The target chain ends in a leucine, and the side chains of a nanobody gather around it. That chain comes from a DUF448 domain-containing protein of Helicobacter saguini, and the nanobody is the binder under study. All structures and effects on binding described here are computational predictions, not measurements.

Target sequence: MRTCIACRKKELQKSLIRLKIEKKIRLYNGFGRSFYLCKECLNSDNSLKSLKKIAKSNDVSEQLKEIREICQQL

Starting nanobody: QVQLQESGGGSVQAGGSLRLSCVASGSRGVIVDADWYRQAPGKQRELVAGIDYSGNTNYGDFVKGRFTISRDNAKNTVYLQMDSLKPEDTAVYYCAAEVFTISYIVSGYWGHGTQVTVSS

In silico complex, binder last:
């Protein structure tokens, strides 16, 4: 069980998108510090405030567009 | 279980063209960032071109506008268009990619390589 960083709900790890900060928000690559976001928060604006603080960036919405597209293709 | 498969290699005369393709197969996986590398006999492997998911590209200095990397995300495929080929381009060309899988982790994979031979 892991916690979504935006809505704070606990879900199974396999049900959450695992991310990291590496110059921008990226999909987790198996190395370094990571955090989790549920699919609902990924696809809505609920996450923007939390992620802007973590990424120290105002363009989080744009960074999430790419992640959404990759996840939809899976 | 993800496998990268290169295709499109072969033999051509100098000045000719080839188009290489790289696909991810074996299980569900999305190519995120991808690169083409090459290795000639007795030489170190060198970067030819790279492309990110959004289509931003970079090239090795020796390319000098002769090669173009591209991708079709709907087909989960990365391409290398090679024009104005020279004998010096003779090498095994490798696709290397970061692939996002159902485990929600991005991992790096290498293809087996495809031979490109350019005759004088």
């Amino acid at each position: 069980m892991r916690t979504c960083i935006a809505c704070r709900k606990k879900e199974l790890q396999k049900s959450l998108i695992r991310l990291k900060i590496e110059k921008k928000i990226r999909l987790y690559n198996g190395f370094g510090r990571s955090f989790y976001l549920c699919k609902e928060c990924l696809n809505s604006d609920n996450s923007l405030k939390s992620l802007k603080k973590i990424a120290k960036s105002n363009d989080v919405s744009e960074q999430l567009k790419e992640i959404r597209e990759i996840c939809q293709q899976l | 279980q993800v496998q990268l498969q290169e295709s499109g290699g072969g033999s051509v005369q100098a000045g000719g063209s080839l188009r290489l393709s790289c696909v991810a197969s074996g299980s569900r996986g999305v190519i995120v960032d991808a690169d083409w590398y090459r290795q000639a006999p007795g030489k170190q492997r060198e970067l030819v071109a790279g492309i990110d998911y959004s289509g931003n590209t970079n090239y090795g200095d020796f390319v000098k506008g002769r090669f173009t990397i591209s991708r079709d995300n709907a087909k989960n495929t990365v391409y290398l268009q090679m024009d104005s080929l020279k004998p010096e381009d003779t090498a095994v060309y490798y696709c290397a990619a970061e692939v996002f899988t159902i485990s929600y982790i991005v991992s790096g994979y290498w293809g087996h390589g495809t031979q490109v031979t350019v005759s004088s």

Both chains are numbered sequentially, without an antibody numbering scheme. In the starting model, the target's terminal Leu74 meets Arg28 and Val30 of the binder's CDR1 loop and Phe100, Ile102 and Tyr104 of CDR3. CDR2 lies against the target helix bearing Glu66 and Ile70, while binder Val106 pairs with the target backbone at Tyr28. Each variant is compared with the working design, the best obtained up to that point.

## Positions 54 and 104

Should the binder carry Ser54→Tyr + Tyr104→Trp, its predicted affinity falls. Ser54 hydrogen-bonds to target Glu66, and Tyr104 lies among target Lys14, Leu16, Ile17, Lys39 and Leu74. With both side chains enlarged, the model cannot place the binder reliably, and neither edit can be singled out.

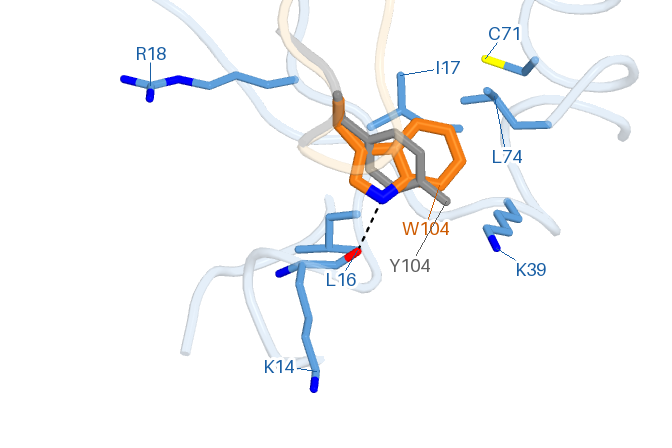
Tyr104→Trp near target Lys14, Ile17, Lys39 and Leu74, with the old side chain gray, the new one orange and target residues blue. The close-ups each come from a single predicted structure, whose polar contacts are dashed; the text follows the consensus of the predictions, so the two can differ.

## Position 105

Ile105→Gln is a predicted gain for binding. The isoleucine rests against target Asn29, whereas the glutamine lies against Tyr28. Binder Tyr104 also gains contact with target Ser15 and a backbone hydrogen bond with Arg18. A polar amide may suit this polar stretch and let CDR3 settle more closely. The variant becomes the working design.

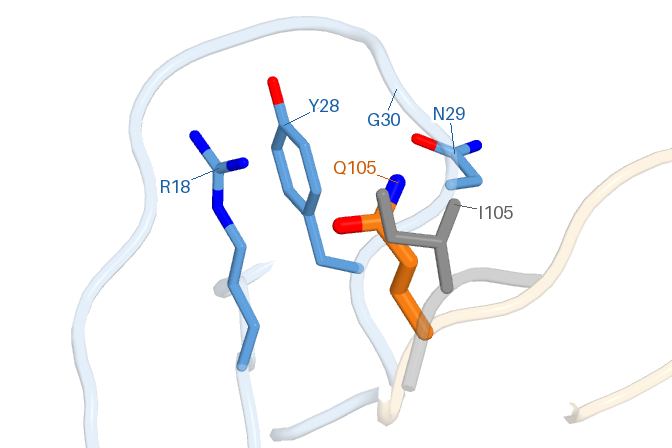
Ile105→Gln beside target Arg18, Tyr28 and Asn29.

## Positions 53 and 105

With Tyr53→Leu + Gln105→Tyr, the binder appears in the model to bind far less tightly. Tyr53 covers target Glu66 and Ile70 and hydrogen-bonds to Gln73, a bond leucine cannot make. Gln105, beside target Tyr28, gives way to a bulky ring. No dependable complex emerges to show which change matters.

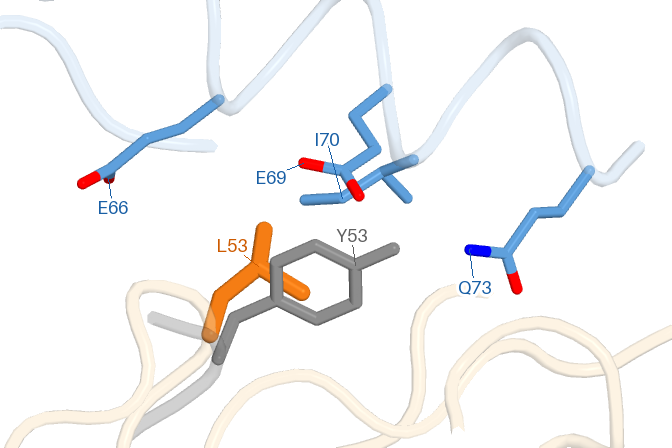
Tyr53→Leu beside target Glu66, Ile70 and Gln73.

## Positions 53 and 54

For Tyr53→Arg + Ser54→Val, the computed result is much poorer binding. Arginine might seem suited to the target's nearby glutamates, but the pair removes both the ring over target Ile70 and the hydroxyl bonded to Glu66. The binder's placement becomes uncertain, possibly through either loss.

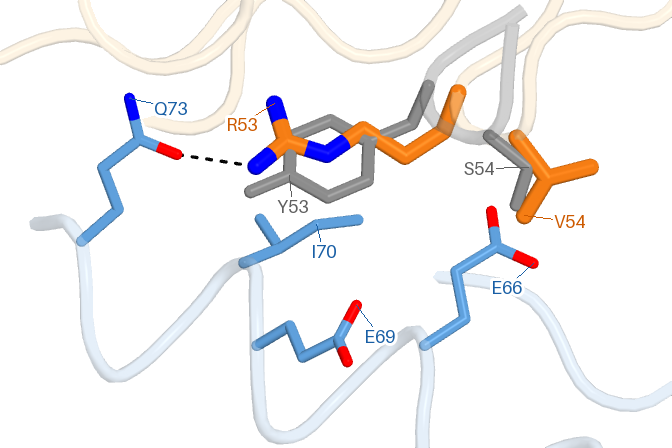
Tyr53→Arg + Ser54→Val near target Glu66, Glu69, Ile70 and Gln73.

## Position 54

Ser54→Arg is expected to leave affinity about intact. The serine's hydrogen bond to target Glu66 is replaced by simple side-chain contact, with no salt bridge despite the opposite charges. The position evidently has room for a long, flexible residue, but the working design keeps serine.

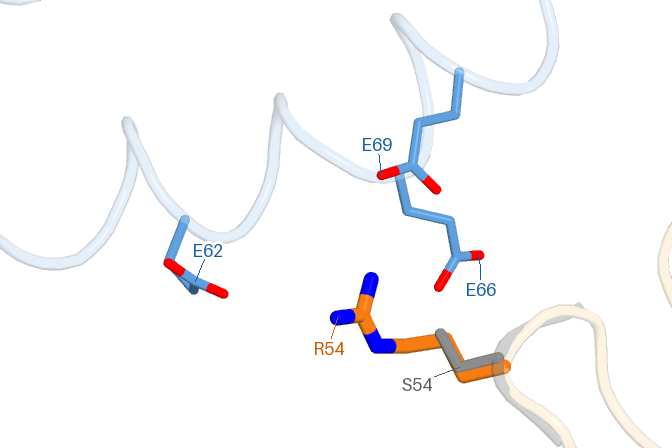
Ser54→Arg near target Glu62, Glu66 and Glu69.

## Positions 29 and 106

The Gly29→Asp + Val106→Tyr variant is predicted to bind less tightly than the working design. Binder Gly29 grazes target Leu74, and aspartate finds no lasting partner. Tyr106 keeps valine's contact with target Leu27 but loses Asn29 and the backbone bond with Tyr28. Binder Tyr104 also loses its hydrogen bonds to target Arg18 and Lys39, suggesting that CDR3 is displaced.

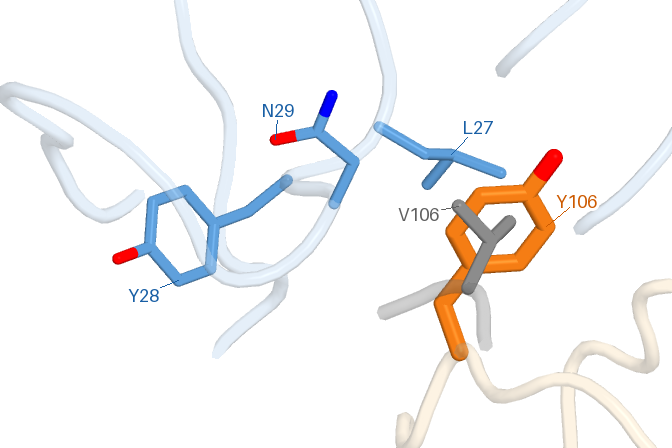
Val106→Tyr beside target Leu27, Tyr28 and Asn29.

## Positions 28 and 100

Should the binder carry Arg28→Ile + Phe100→Leu, its computed affinity drops. Binder Arg28 lies against target Leu74 and hydrogen-bonds to its backbone, while isoleucine only brushes it. Leu100 retains phenylalanine's partners, target Leu27, Ile70, Cys71 and Leu74. Elsewhere, binder Val30 leaves target Ile70, and Tyr104 trades target Lys14 and Ser15 for Cys71. Either edit could contribute.

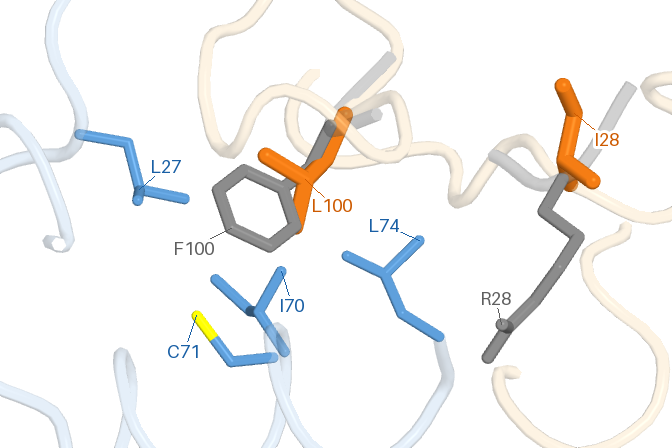
Arg28→Ile + Phe100→Leu with target Leu27, Ile70, Cys71 and Leu74.

## Positions 29 and 104

Gly29→Tyr + Tyr104→Ile is a large predicted loss for binding, and leaves the binding mode unresolved. Isoleucine lacks the reach of Tyr104 and the hydroxyl that bonds to target Lys39. Replacing binder Gly29, at the fringe of target Leu74, may also restrict the shape of CDR1.

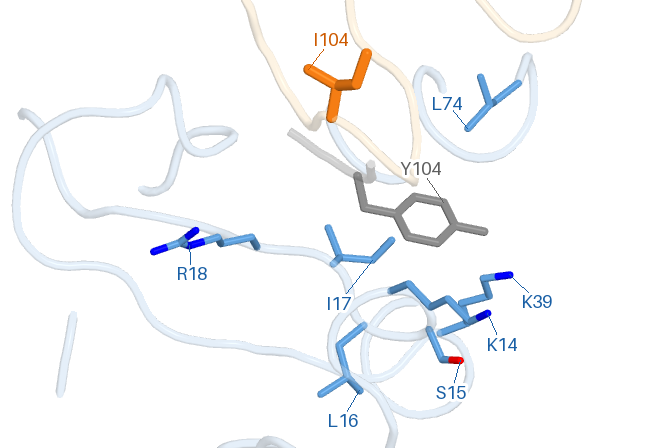
Tyr104→Ile, laid onto the earlier design's pose, among target Lys14, Ile17, Lys39 and Leu74.

## Positions 54 and 98

With Ser54→Asn + Glu98→Thr, the modelled binder holds the target less tightly. Asparagine preserves the hydrogen bond to target Glu66. Threonine gives up Glu98's marginal contacts with target Arg26 and Asn29, and binder Asp33 loses its salt bridge to Arg26. Removing an acid near that arginine may be unfavorable, although the edits are not separated.

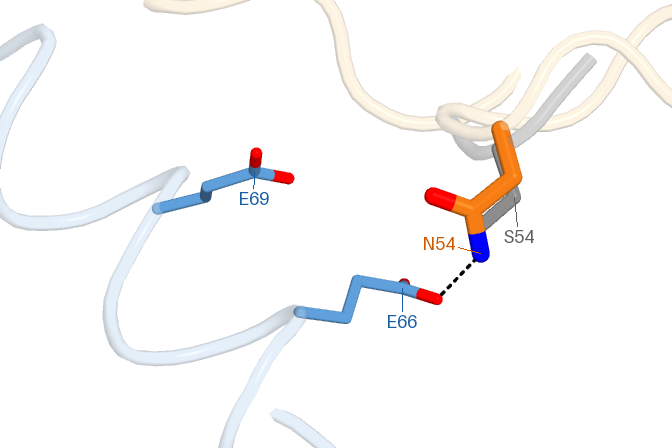
Ser54→Asn beside target Glu66 and Glu69.

## Position 104

For Tyr104→Trp, the prediction is poorer binding. The indole reaches target Cys71 and the residue hydrogen-bonds to the backbone of Lys14, but tyrosine's bond to Lys39 and contact with Ser15 disappear. The contacts alone do not explain why this exchange is unfavorable; the larger ring may fit its present surroundings imperfectly.

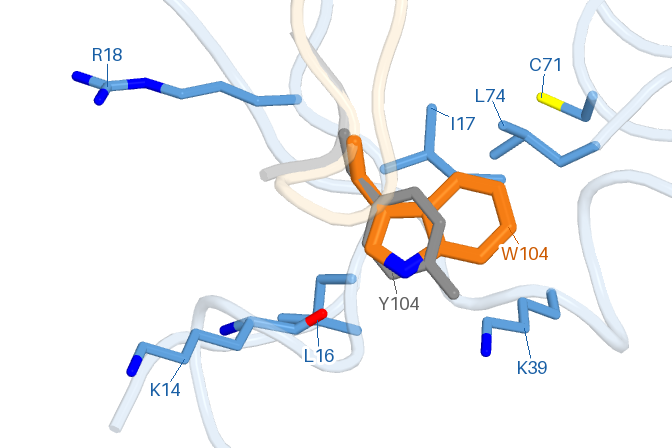
Tyr104→Trp among target Lys14, Lys39, Cys71 and Leu74.

## Positions 53 and 100

Tyr53→Lys + Phe100→Glu is expected to lower affinity sharply. Both rings meet target Ile70, and Phe100 also fills the nonpolar patch of target Leu27, Cys71 and Leu74. Charged replacements would be costly to bury there, which may be why no credible complex is obtained.

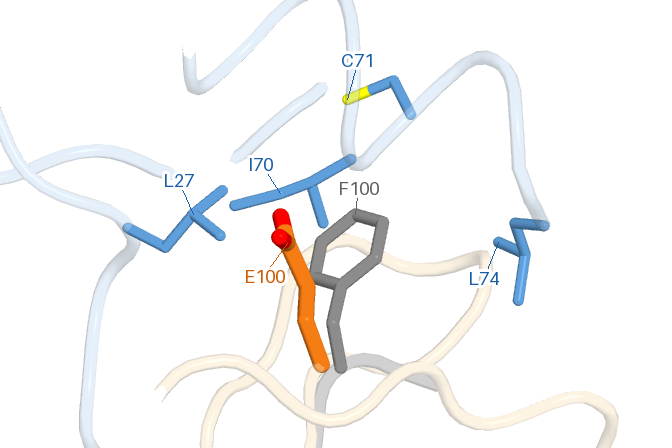
Phe100→Glu, laid onto the earlier design's pose, near target Leu27, Ile70, Cys71 and Leu74.

## Position 32

The Val32→Phe variant should, by prediction, bind far less tightly than the working design. Valine sits against target Ile70, whereas the phenylalanine variant has no well-defined position on the target. Since both residues are hydrophobic, the likely difficulty is a ring too large for the space.

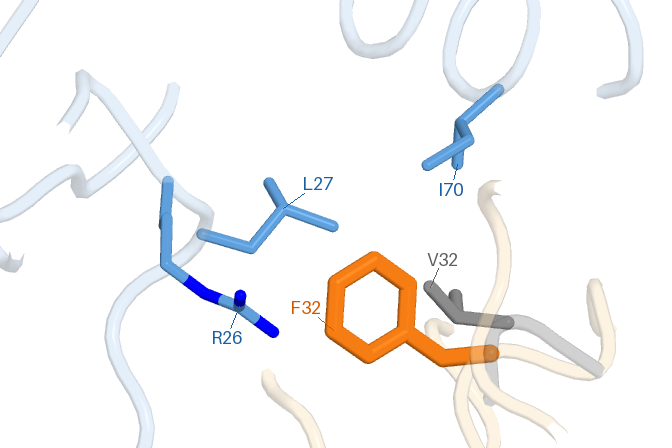
Val32→Phe near target Arg26, Leu27 and Ile70.

## Positions 29 and 30

Should the binder carry Gly29→Gln + Val30→Ala, its modelled affinity declines. Glutamine, like glycine, only skims target Leu74. Val30 spans target Ile70, Gln73 and Leu74, but alanine reaches only Gln73, and binder Arg28 loses its hold on Leu74. CDR1 seems to loosen from the end of the helix.

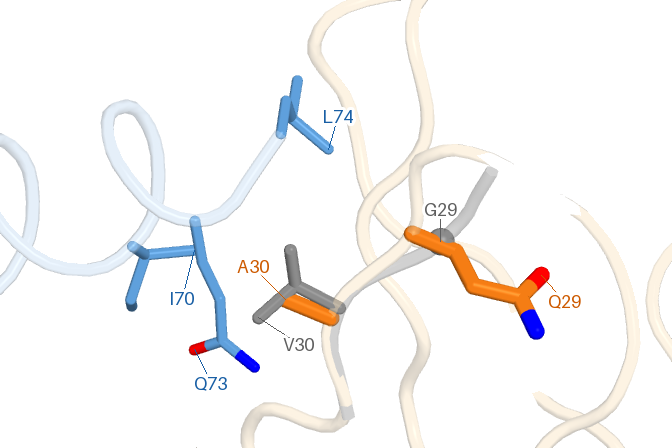
Gly29→Gln + Val30→Ala near target Ile70, Gln73 and Leu74.

## Positions 102 and 106

Ile102→Gln + Val106→Leu is a computed gain for binding. Position 102 remains peripheral to target Lys14 and Leu74. Leu106 keeps valine's contacts with target Leu27 and Asn29 and the backbone bond with Tyr28, while binder Asp33 loses its salt bridge to target Arg26. These contacts do not explain the gain, though leucine may fit more fully, or glutamine may suit an exposed site. Both edits enter the working design.

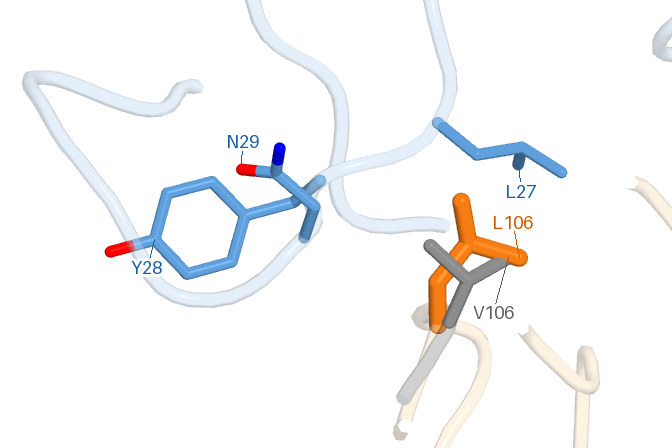
Val106→Leu beside target Leu27, Tyr28 and Asn29.

## Positions 28 and 29

With Arg28→Leu + Gly29→Arg, the binder appears less tightly bound in the prediction. Leucine cannot reproduce Arg28's hydrogen bond to the backbone of target Leu74, and both new residues make only glancing contact there. Moving the arginine one place along CDR1 does not restore the interaction.

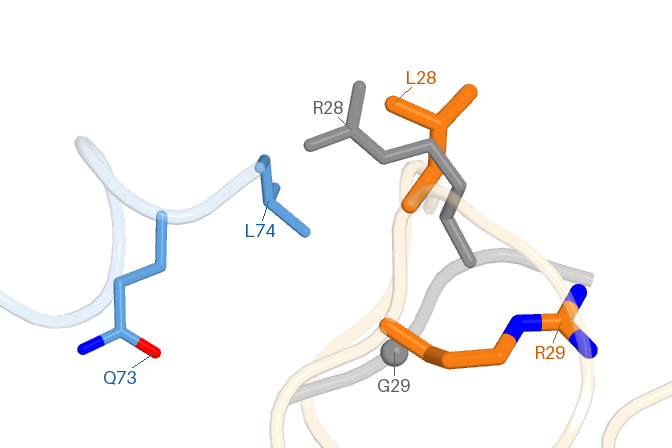
Arg28→Leu + Gly29→Arg near target Gln73 and Leu74.

## Position 104 among the target's lysines

For Tyr104→Arg, the computed outcome is much poorer binding. Arginine keeps target Leu16, Ile17 and the backbone bond with Arg18, and bonds to the backbone of Lys14. However, it loses Leu74 and places a positive charge near target Lys39, formerly tyrosine's hydrogen-bond partner. Repulsion and lost nonpolar contact probably both contribute.

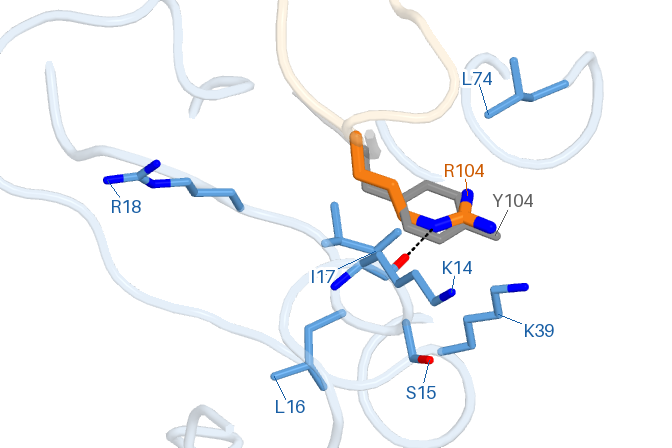
Tyr104→Arg among target Lys14, Arg18, Lys39 and Leu74.

## Position 100

Phe100→Leu is expected to lower affinity greatly. The smaller side chain keeps target Leu27, Ile70 and Leu74 but loses Cys71. Binder Tyr104 picks up Cys71 while losing target Lys14 and its backbone bond with Arg18. Binder Ser103 now meets Lys14, and Arg28 loses its packing against Leu74. Tyrosine may be drawn toward the vacated space at the expense of its own anchoring.

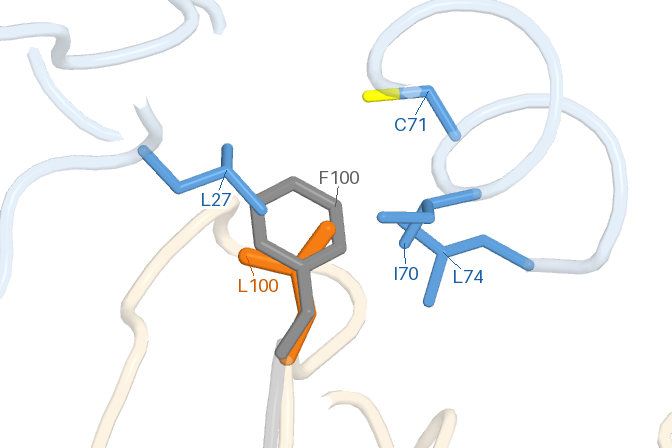
Phe100→Leu among target Leu27, Ile70, Cys71 and Leu74.

## Positions 100 and 104

The Phe100→Leu + Tyr104→Trp variant is predicted to bind more tightly than the working design, and replaces it. Leu100 retains all of phenylalanine's partners. Trp104 gives up the hydrogen bond to target Lys39, but reaches Cys71, bonds to the backbone of Lys14 and preserves the backbone pairing with Arg18. Each edit is unfavorable alone, although tryptophan was tested before the edits at 102 and 106. The likeliest reading is that the two share a space, with leucine making room that tryptophan fills.

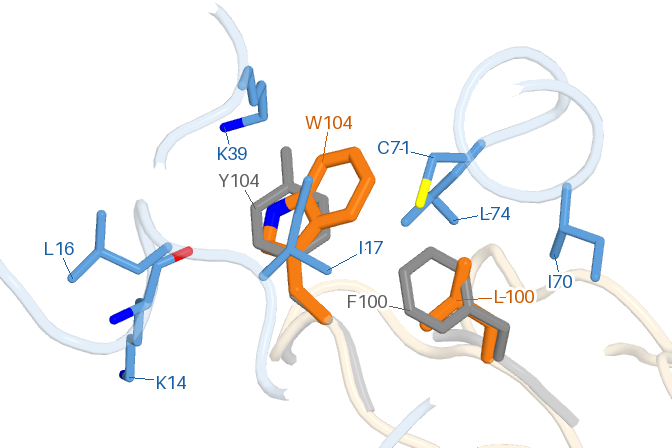
Phe100→Leu + Tyr104→Trp among target Lys14, Lys39, Ile70, Cys71 and Leu74.

## The resulting design

This last variant is the best overall. It carries Phe100→Leu + Ile102→Gln + Tyr104→Trp + Ile105→Gln + Val106→Leu, all in CDR3. Its interface is modelled with confidence, and its predicted binding is far better than that of the starting design.

Final nanobody: QVQLQESGGGSVQAGGSLRLSCVASGSRGVIVDADWYRQAPGKQRELVAGIDYSGNTNYGDFVKGRFTISRDNAKNTVYLQMDSLKPEDTAVYYCAAEVLTQSWQLSGYWGHGTQVTVSS

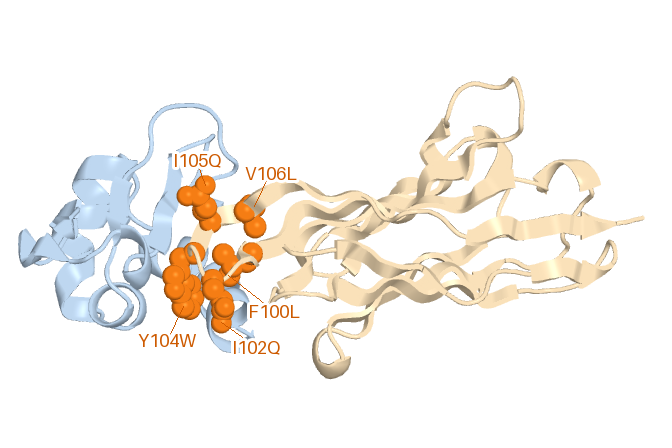
The final complex, with the target pale blue, the binder pale orange and side chains that differ from the start shown as orange spheres.

## What the target asks of a binder

The predictions favor nonpolar cover of target Leu27, Ile70, Cys71 and Leu74, with binder positions 100 and 104 chosen together. Leucine with tryptophan does best, followed by phenylalanine with tyrosine. The rest of CDR3 benefits from backbone pairing with target Arg18 and Tyr28, an aliphatic residue at 106, and glutamine at 105, which in the final model hydrogen-bonds to Arg18. Position 102 accepts a polar residue.

Along the target's terminal helix, the favored binder keeps Arg28 bonded to the backbone of target Leu74, compact valines at 30 and 32, and Tyr53 over target Glu66 and Ile70. Position 54 accepts serine or arginine. Every variant altering binder Arg28, Gly29, Val30 or Tyr53 fares worse, though always with a second edit present.

The clearest things to avoid, according to the predictions, are a bulky ring at 32, a positive charge at 104 beside target Lys39, and resizing only one of 100 and 104. Paired edits also caution against an acid at 100 and tyrosine at 106.